# Fitting a helical minibinder to a Sulfurospirillum beta-barrel

How does a small protein grip a surface made largely of hydrocarbon, sulfur and aromatic rings? That is the problem posed by this outer membrane beta-barrel protein from an unclassified Sulfurospirillum. The site combines strands bearing I28, M47, Y49, F65 and V67 with a leucine-rich helical stretch near the N-terminus. Its hydrogen-bonding groups include tyrosine hydroxyls and the backbone.

Target sequence: MKNKFLSGIFLISSLAMGVNAKDYATDIHIGISSSYIDSENKTAYNMGYGISKTFDNKIFTAVSFDVEYASPRRGSLYGYGVDFKLGYNVWDKLNAYSIVAGKGQSTNGDTAYGFGYGAGVEYPVTQSVAVAVEYKNYNMVSSNIPDYEYEILGLNLKYIF

Starting binder, 63 residues: DAEAMLKMAKVLTKVVKKITKILKNSDMADDENVKDIIKRNEKAIDVLEELKEIFKKLIEENQ

Predicted complex (target, then binder):
């Protein structure tokens, strides 16, 4: 059930990107970030898979799925999320974009879910490698702990196929 | 942390394999763009398998 739901979201997102359907790119990416929960800074790591498309009019779209690990002061966080990105190719090779995202994360037996927004830039270093810097802010809700804000400022290395 | 990275690579591999299987079994499997995504996903899985081996060796070296 969750696999069909996740796949349905991914397929619908891919179709929404595909007016001129030839120039899809896929990537695997690894990232490191500064994360903030209740004003405490911690390091987070992520690994993800993305599909993106740049249209002839320079509009950039992407969708990604990420898994995440962070070491907050009160225990480890594990998470997963889906990001939707919409932006524009600016200044030669630089892509600048907005992000809307959903996330789930677990710590100490409690699960929180949330939605977030952000922005990022991406620059291809080679034909197969790109670097991205992203900021995201999530509002997280849980049944057993107070709602919290989760901020991420991250650096991603992408390998494009 | 190599252990966390290995765990993440394992989860991501499973997700990419499931997405690829769904695409292959879908009504869209004959679309040229879907075929291209499937091919690229198979290359991505190969890279993920290599990453998992690298992280396993790093864990062994730190023990």
């Amino acid at each position: 059930m969750k696999n069909k739901f996740l796949s349905g979201i991914f397929l619908i997102s891919s179709l929404a990107m595909g007016v001129n359907a030839k120039d899809y790119a896929t990537d695997i990416h690894i990232g490191i970030s500064s994360s903030y929960i209740d004003s405490e800074n911690k390091t987070a790591y992520n690994m993800g898979y993305g599909i993106s498309k740049t249209f002839d009019n320079k509009i950039f779209t992407a969708v990604s799925f990420d898994v995440e690990y962070a070491s907050p002061r009160r225990g480890s966080l594990y998470g997963y999320g889906v990001d939707f990105k919409l932006g524009y190719n600016v200044w030669d090779k630089l892509n600048a974009y907005s992000i809307v995202a959903g996330k789930g994360q677990s710590t100490n037996g409690d699960t929180a879910y949330g939605f977030g927004y952000g922005a990022g830039v991406e620059y291809p270093v080679t034909q197969s490698v790109a670097v991205a810097v992203e900021y995201k802010n999530y509002n997280m809700v849980s049944s057993n702990i107070p709602d919290y804000e989760y901020e991420i400022l991250g650096l991603n290395l992408k390998y494009i196929f | 942390d190599a252990e966390a990275m290995l765990k993440m690579a394992k989860v991501l591999t499973k997700v990419v394999k499931k997405i690829t299987k769904i695409l292959k079994n879908s009504d869209m499997a004959d679309d040229e763009n879907v075929k291209d995504i499937i091919k690229r996903n198979e290359k991505a899985i190969d890279v993920l398998e290599e990453l998992k081996e690298i992280f396993k060796k790093l864990i062994e070296e730190n023990q």

The structures and outcomes here are all model predictions, with no experimental testing behind them. Every mutation is in the binder, and each design is built on, and compared with, the running best.

## Where the two binder helices meet the strands

The first design combines V11Y, V15M and A44F, and its predicted affinity is far lower. Originally, the two valines on helix 1 rest against target V67 and F65, while A44 on helix 2 meets target I28 and F161. The variant has no reliable placement on the target. All three side chains grow, so crowding is plausible, though none can be singled out.

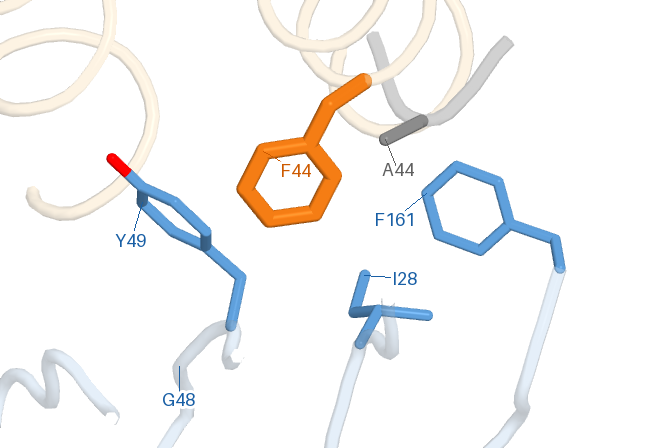
A44F near target I28, Y49 and F161, with the old side chain gray, the new one orange and target residues blue. Dashes in these pictures mark polar contacts in a single prediction; only those that persist from model to model count as bonds in the text.

A4G, R40M and F55Y together underperform badly in silico, and the binding mode becomes uncertain. A4 had touched target Y69, F55 had touched target M47, and R40 had hydrogen-bonded to the backbone of target Y24 and F161. Methionine cannot replace those bonds, and glycine tends to loosen helices; either could contribute.

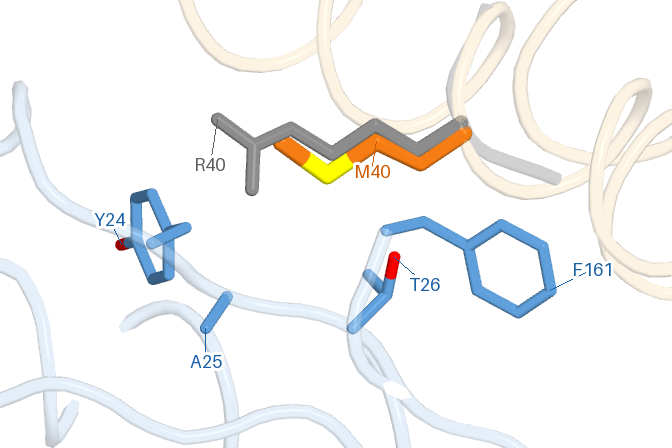
R40M, laid onto the earlier design's pose, beside target Y24, T26 and F161.

A44N alone is computed to be strongly unfavorable. Alanine's methyl group had fitted against target I28 and F161, and with asparagine the model cannot settle on a complex. A larger, polar amide probably suits this tight, nonpolar spot poorly.

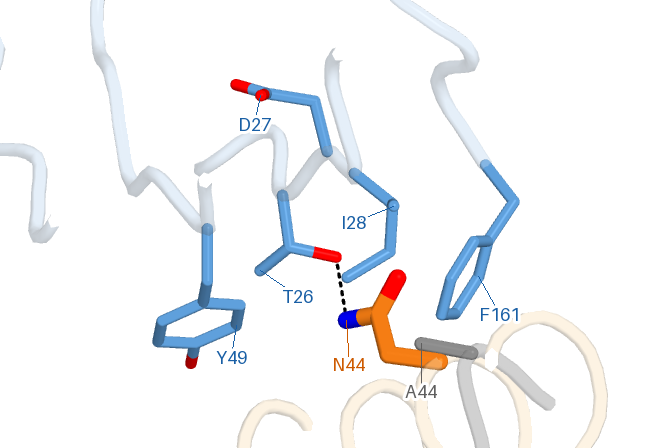
A44N among target T26, I28, Y49 and F161.

The combination of N33E, I37T and A44R is expected to reduce affinity sharply. N33 had hydrogen-bonded to the backbone of target A21, whereas I37 had no consistent partner. No dependable pose emerges. Given the asparagine result, a long, charged arginine at 44 is a reasonable suspect.

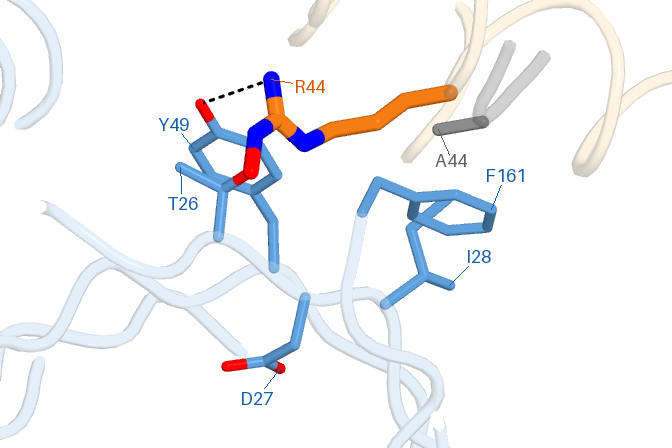
A44R with target T26, I28, Y49 and F161.

With just L12Y, the design is far inferior by the score. Leucine had nestled against target M47, G48 and F65, and the tyrosine variant cannot be placed with confidence. Glycine's lack of a side chain can leave a hollow on a sheet, and this one may fit leucine but not a rigid, hydroxyl-bearing ring.

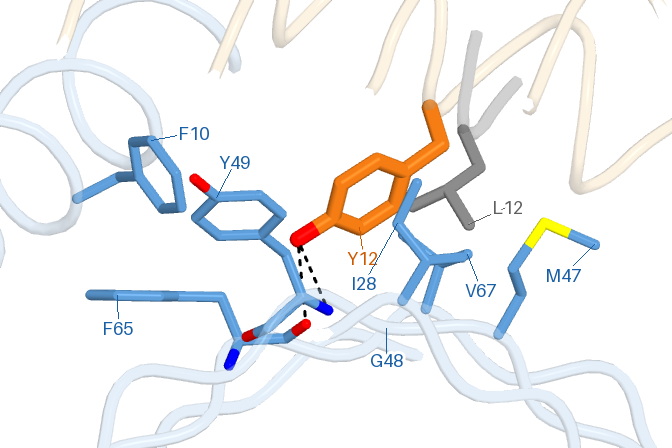
L12Y near target M47, G48, Y49 and F65.

## Around target Y24 and Y49

Next come L23M, R40K and K52Q, and predicted affinity is much higher. M23 keeps leucine's contact with target L11. K40 retains the hydrogen bond to the target's Y24 backbone and the contact with T26, but now lies against F161 instead of bonding to it. Position 52 has no lasting target contact either way, and binder I19 gains one with target Y49.

Lysine's slimmer tip may fit better than arginine's, but these modest changes do not reveal which mutation matters. All three carry forward in the new running best.

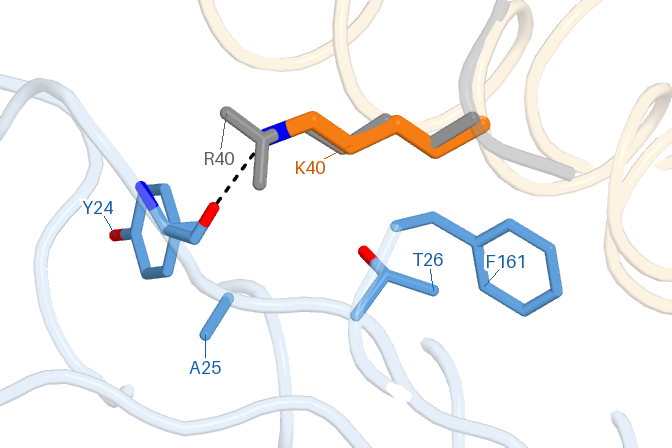
R40K beside target Y24, A25, T26 and F161.

A design carrying L12K, I37Y and F55H is computed to be highly unfavorable and yields no trustworthy complex. In the running best, L12 touches target M47, G48, Y49 and F65, I37 touches target Y24, and F55 touches target M47. Burying lysine's charge in the leucine's place is a likely cost, although the other mutations may add to it.

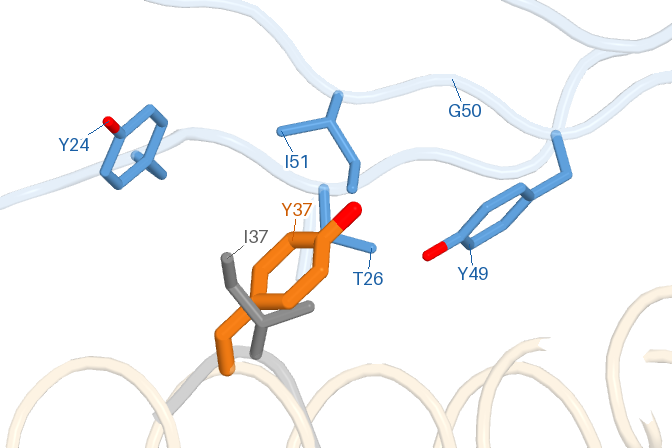
I37Y, laid onto the earlier design's pose, near target Y24, Y49 and I51.

V15N, I37N and F55Y underperform the running best in silico. Both asparagines keep the old contacts, with target F65 and Y24 respectively, and add hydrogen bonds, N15 to target S7 and N37 to target Y24. However, Y55 only grazes target M47. Other contacts rearrange, with binder M23 losing target L11 and binder N33 losing its bond to target A21. New hydrogen bonds need not pay off, since polar groups must shed water to form them.

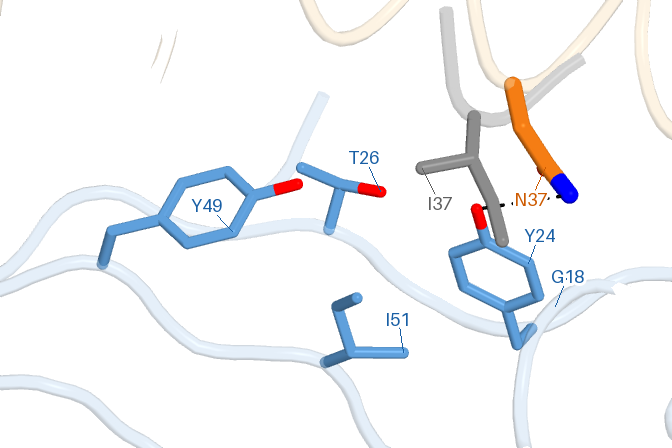
I37N with target Y24, T26, Y49 and I51.

For K40V alone, predicted affinity falls steeply, and the binder's position becomes unclear. Lysine had reached the backbone of target Y24 while lying along T26 and F161. Valine is short, cannot donate that hydrogen bond and is less at home in a helix, any of which could matter.

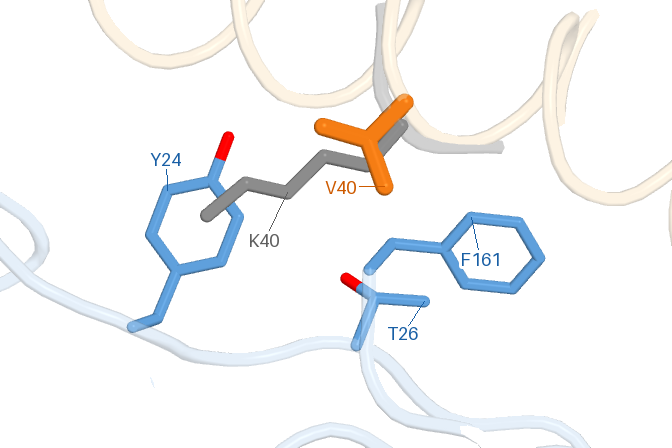
K40V near target Y24, T26 and F161.

## Helix 1 and the target's N-terminal stretch

Combining L12F, I19M and D31N is expected to reduce affinity greatly, and no convincing pose results. L12 had occupied the patch around target G48, I19 had met target S7, F10 and Y49, and loop residue D31 had no regular partner. The outcome echoes L12Y and would fit a site that resists aromatic rings, though phenylalanine is not tested alone.

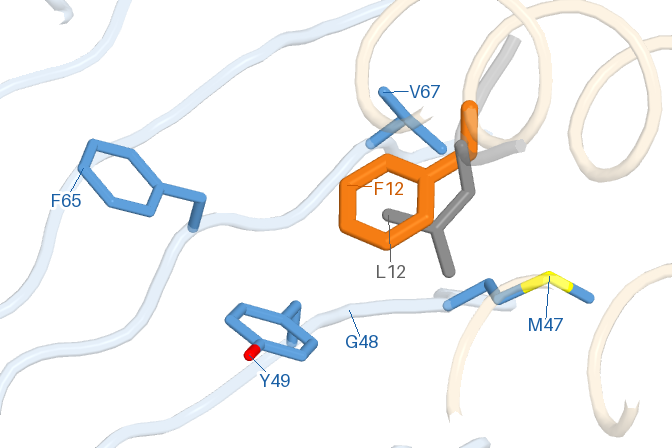
L12F against target M47, G48, Y49, F65 and V67.

The single mutation I22G is superior by the score. Isoleucine had leaned on target L11, whereas glycine just brushes target S7. Binder M5 gains contact with target M47, and binder I19 loses target S7. Removing bulk may let the target's helical stretch settle more comfortably, but the contacts offer no clear explanation. G22 joins the running best.

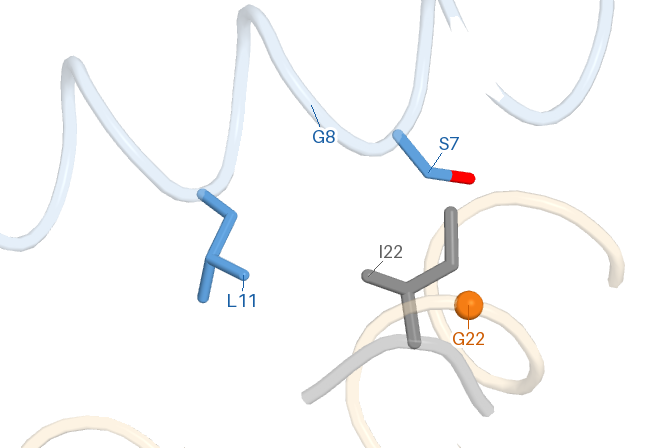
I22G beside target S7, G8 and L11.

## Position 40 and the patch around target M47

K40V, now in the G22 background, is computed to be very unfavorable. This time there is a pose to inspect: valine keeps target T26 but loses both the Y24 backbone bond and the F161 contact. Binder M5, M8 and N33 also lose target M47, Y69 and Y24, respectively. This supports the inference that position 40 needs reach and a hydrogen-bond donor.

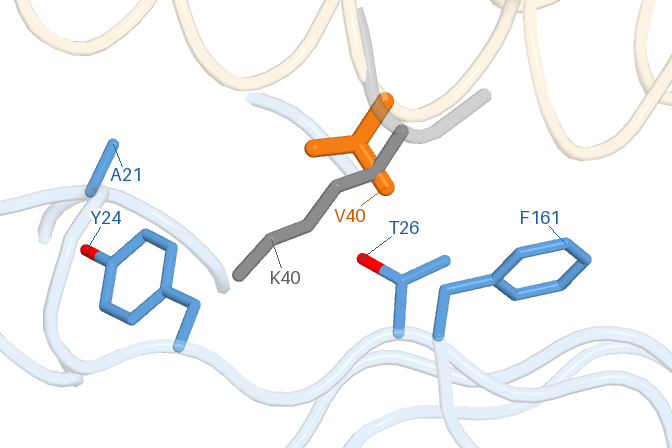
K40V with target A21, Y24, T26 and F161.

M8F, N41H and A44K give a design that is greatly inferior by the score, with no well-defined complex. Flexible M8 had spread across target Y45, N46, M47, V67, E68 and Y69, while N41 had hydrogen-bonded to target Y49. Rigid rings may reproduce neither arrangement, and lysine puts bulk and charge where A44 met target I28 and F161. Their separate costs are unknown.

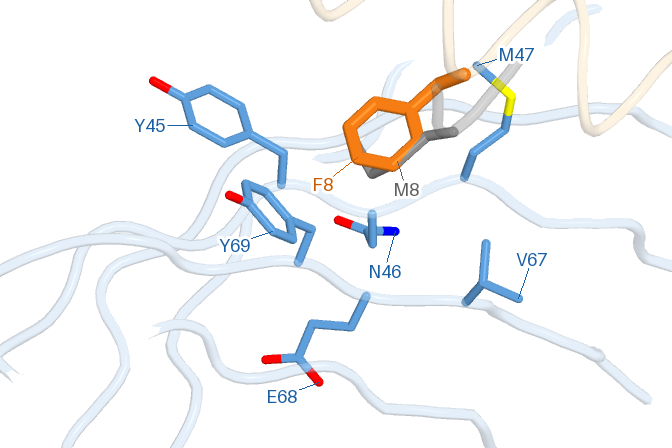
M8F over target Y45, N46, M47, V67, E68 and Y69.

Predicted affinity is much lower with A9D, L12A and K18G. D9 still touches target M47, but places a charge beside its nonpolar side chain. A12 keeps M47 and loses target G48 and F65, suggesting an underfilled hollow. K18 had contacted target N3 and made a backbone hydrogen bond to target S7, while G18 merely skims target L6. Binder M5 and M8 also lose target M47, and binder K7 loses target Y78.

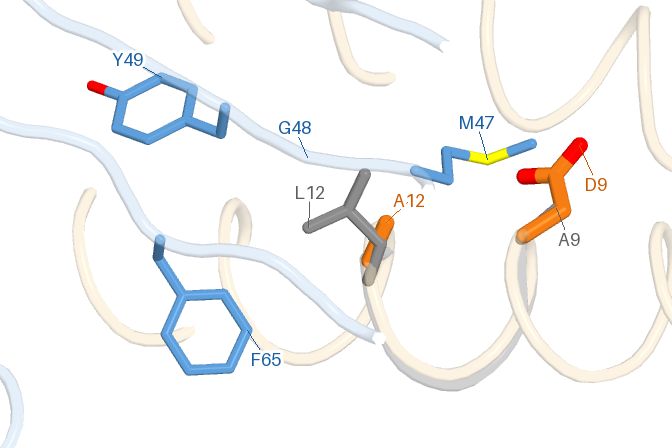
L12A and A9D near target M47, G48, Y49 and F65.

## The rim of the interface

V11E leaves predicted affinity essentially unchanged. Valine had rested on target V67, and glutamate makes only glancing contact with V67 and Y78. The position probably lies near enough to the edge for a carboxylate to stay exposed. The running best keeps valine.

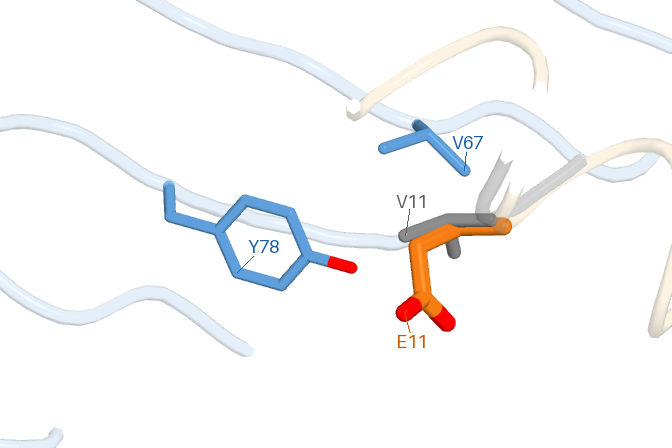
V11E beside target V67 and Y78.

L51M is computed to be about neutral. Leucine had no persistent target contact, while methionine reaches target M47. Several binder residues already surround M47, so another may add little. The mutation is not carried forward.

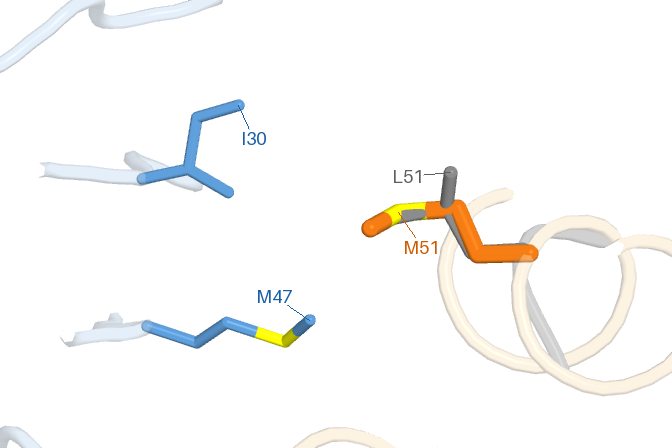
L51M near target I30 and M47.

Together, A4V, K18I and D36H are expected to reduce affinity. V4 still meets target Y69, I18 preserves the contact with target N3 and the backbone bond to S7, and position 36 stays without a steady partner. Binder K40 gains a bond to the target's F161 backbone, while binder M5 loses target M47. These changes explain little, though two new beta-branched residues might destabilize helix 1.

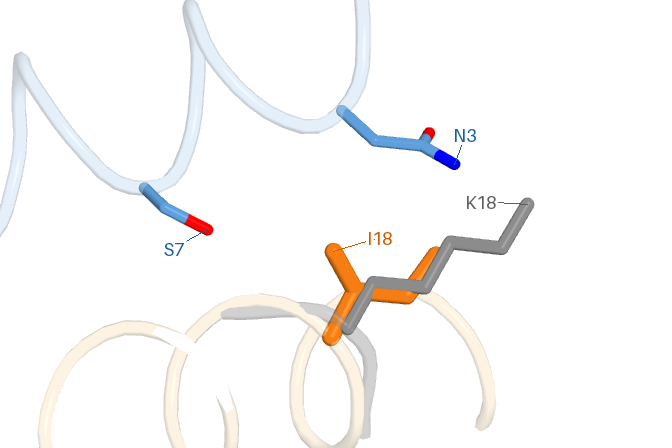
K18I with target N3 and S7.

## The middle of helix 1 and the start of helix 2

A design with A9P, L12T and I19G underperforms severely in silico, and its placement is unresolved. A9 had contacted target M47, L12 target M47, G48 and F65, and I19 target L6, F10 and Y49. Proline interrupts helical hydrogen bonding, while threonine and glycine remove nonpolar surface, so both folding and fit may suffer.

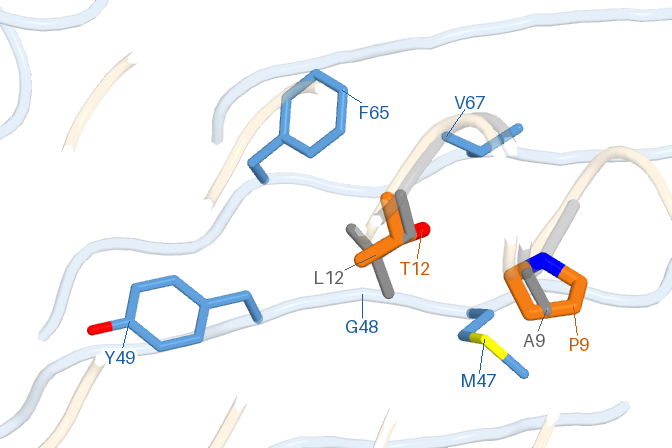
L12T and A9P near target M47, G48, Y49, F65 and V67.

I19V, G22I and N33D are inferior by the score. The pose shifts, and V19 only lightly touches target I9 and Y49, giving up L6 and F10. The restored I22 takes up those two residues, having scarcely touched target S7 as glycine. D33 contacts target K22 and Y24 but loses the A21 backbone bond, perhaps because aspartate lacks asparagine's donor group. The reversal at 22 fits the earlier preference for glycine without isolating it.

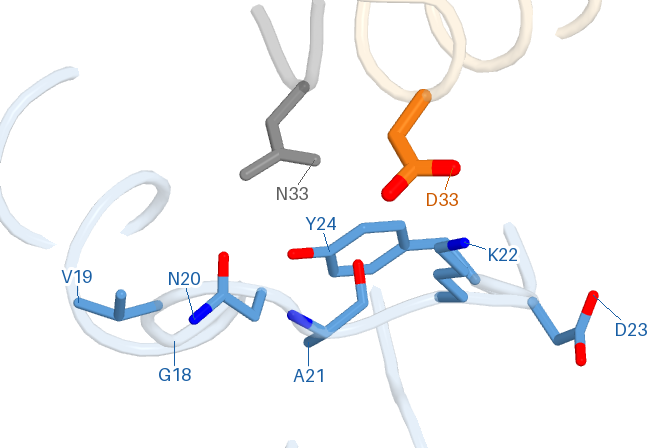
N33D near target A21, K22, D23 and Y24.

## What this target wants from a binder

The best design overall carries I22G, L23M, R40K and K52Q, and its predicted affinity is far higher than the starting binder's, with a confidently modelled interface.

Final binder: DAEAMLKMAKVLTKVVKKITKGMKNSDMADDENVKDIIKKNEKAIDVLEELQEIFKKLIEENQ

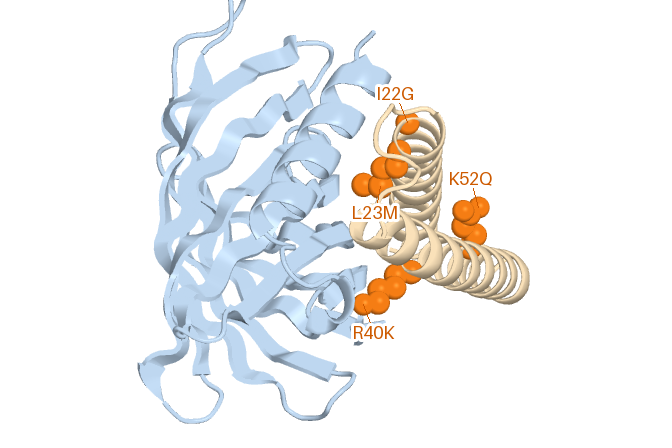
The final complex, with the target pale blue, the binder pale orange and side chains that differ from the start as orange spheres.

The predictions favor closely fitted nonpolar side chains along helix 1. Binder M8 spans the strands between target Y45 and Y69, L12 sits against target M47, G48 and F65, V15 meets target F65, and I19 links target L6 and F10 to Y49. On helix 2, they favor a small A44 against target I28 and F161, and a long donor such as K40 reaching the target's Y24 backbone. Binder N33 and N41 supply further hydrogen bonds, to target A21 and Y49.

The firmest evidence comes from single mutations, which argue against tyrosine at binder position 12, asparagine at 44 and valine at 40, and for glycine over isoleucine at 22. Combined mutations suggest also avoiding charge or a change of size at 12, and bulk at 44. Positions 11 and 51 accept the substitutions tried. Overall, the predictions reward preserving the central fit more consistently than adding contacts or hydrogen bonds around it.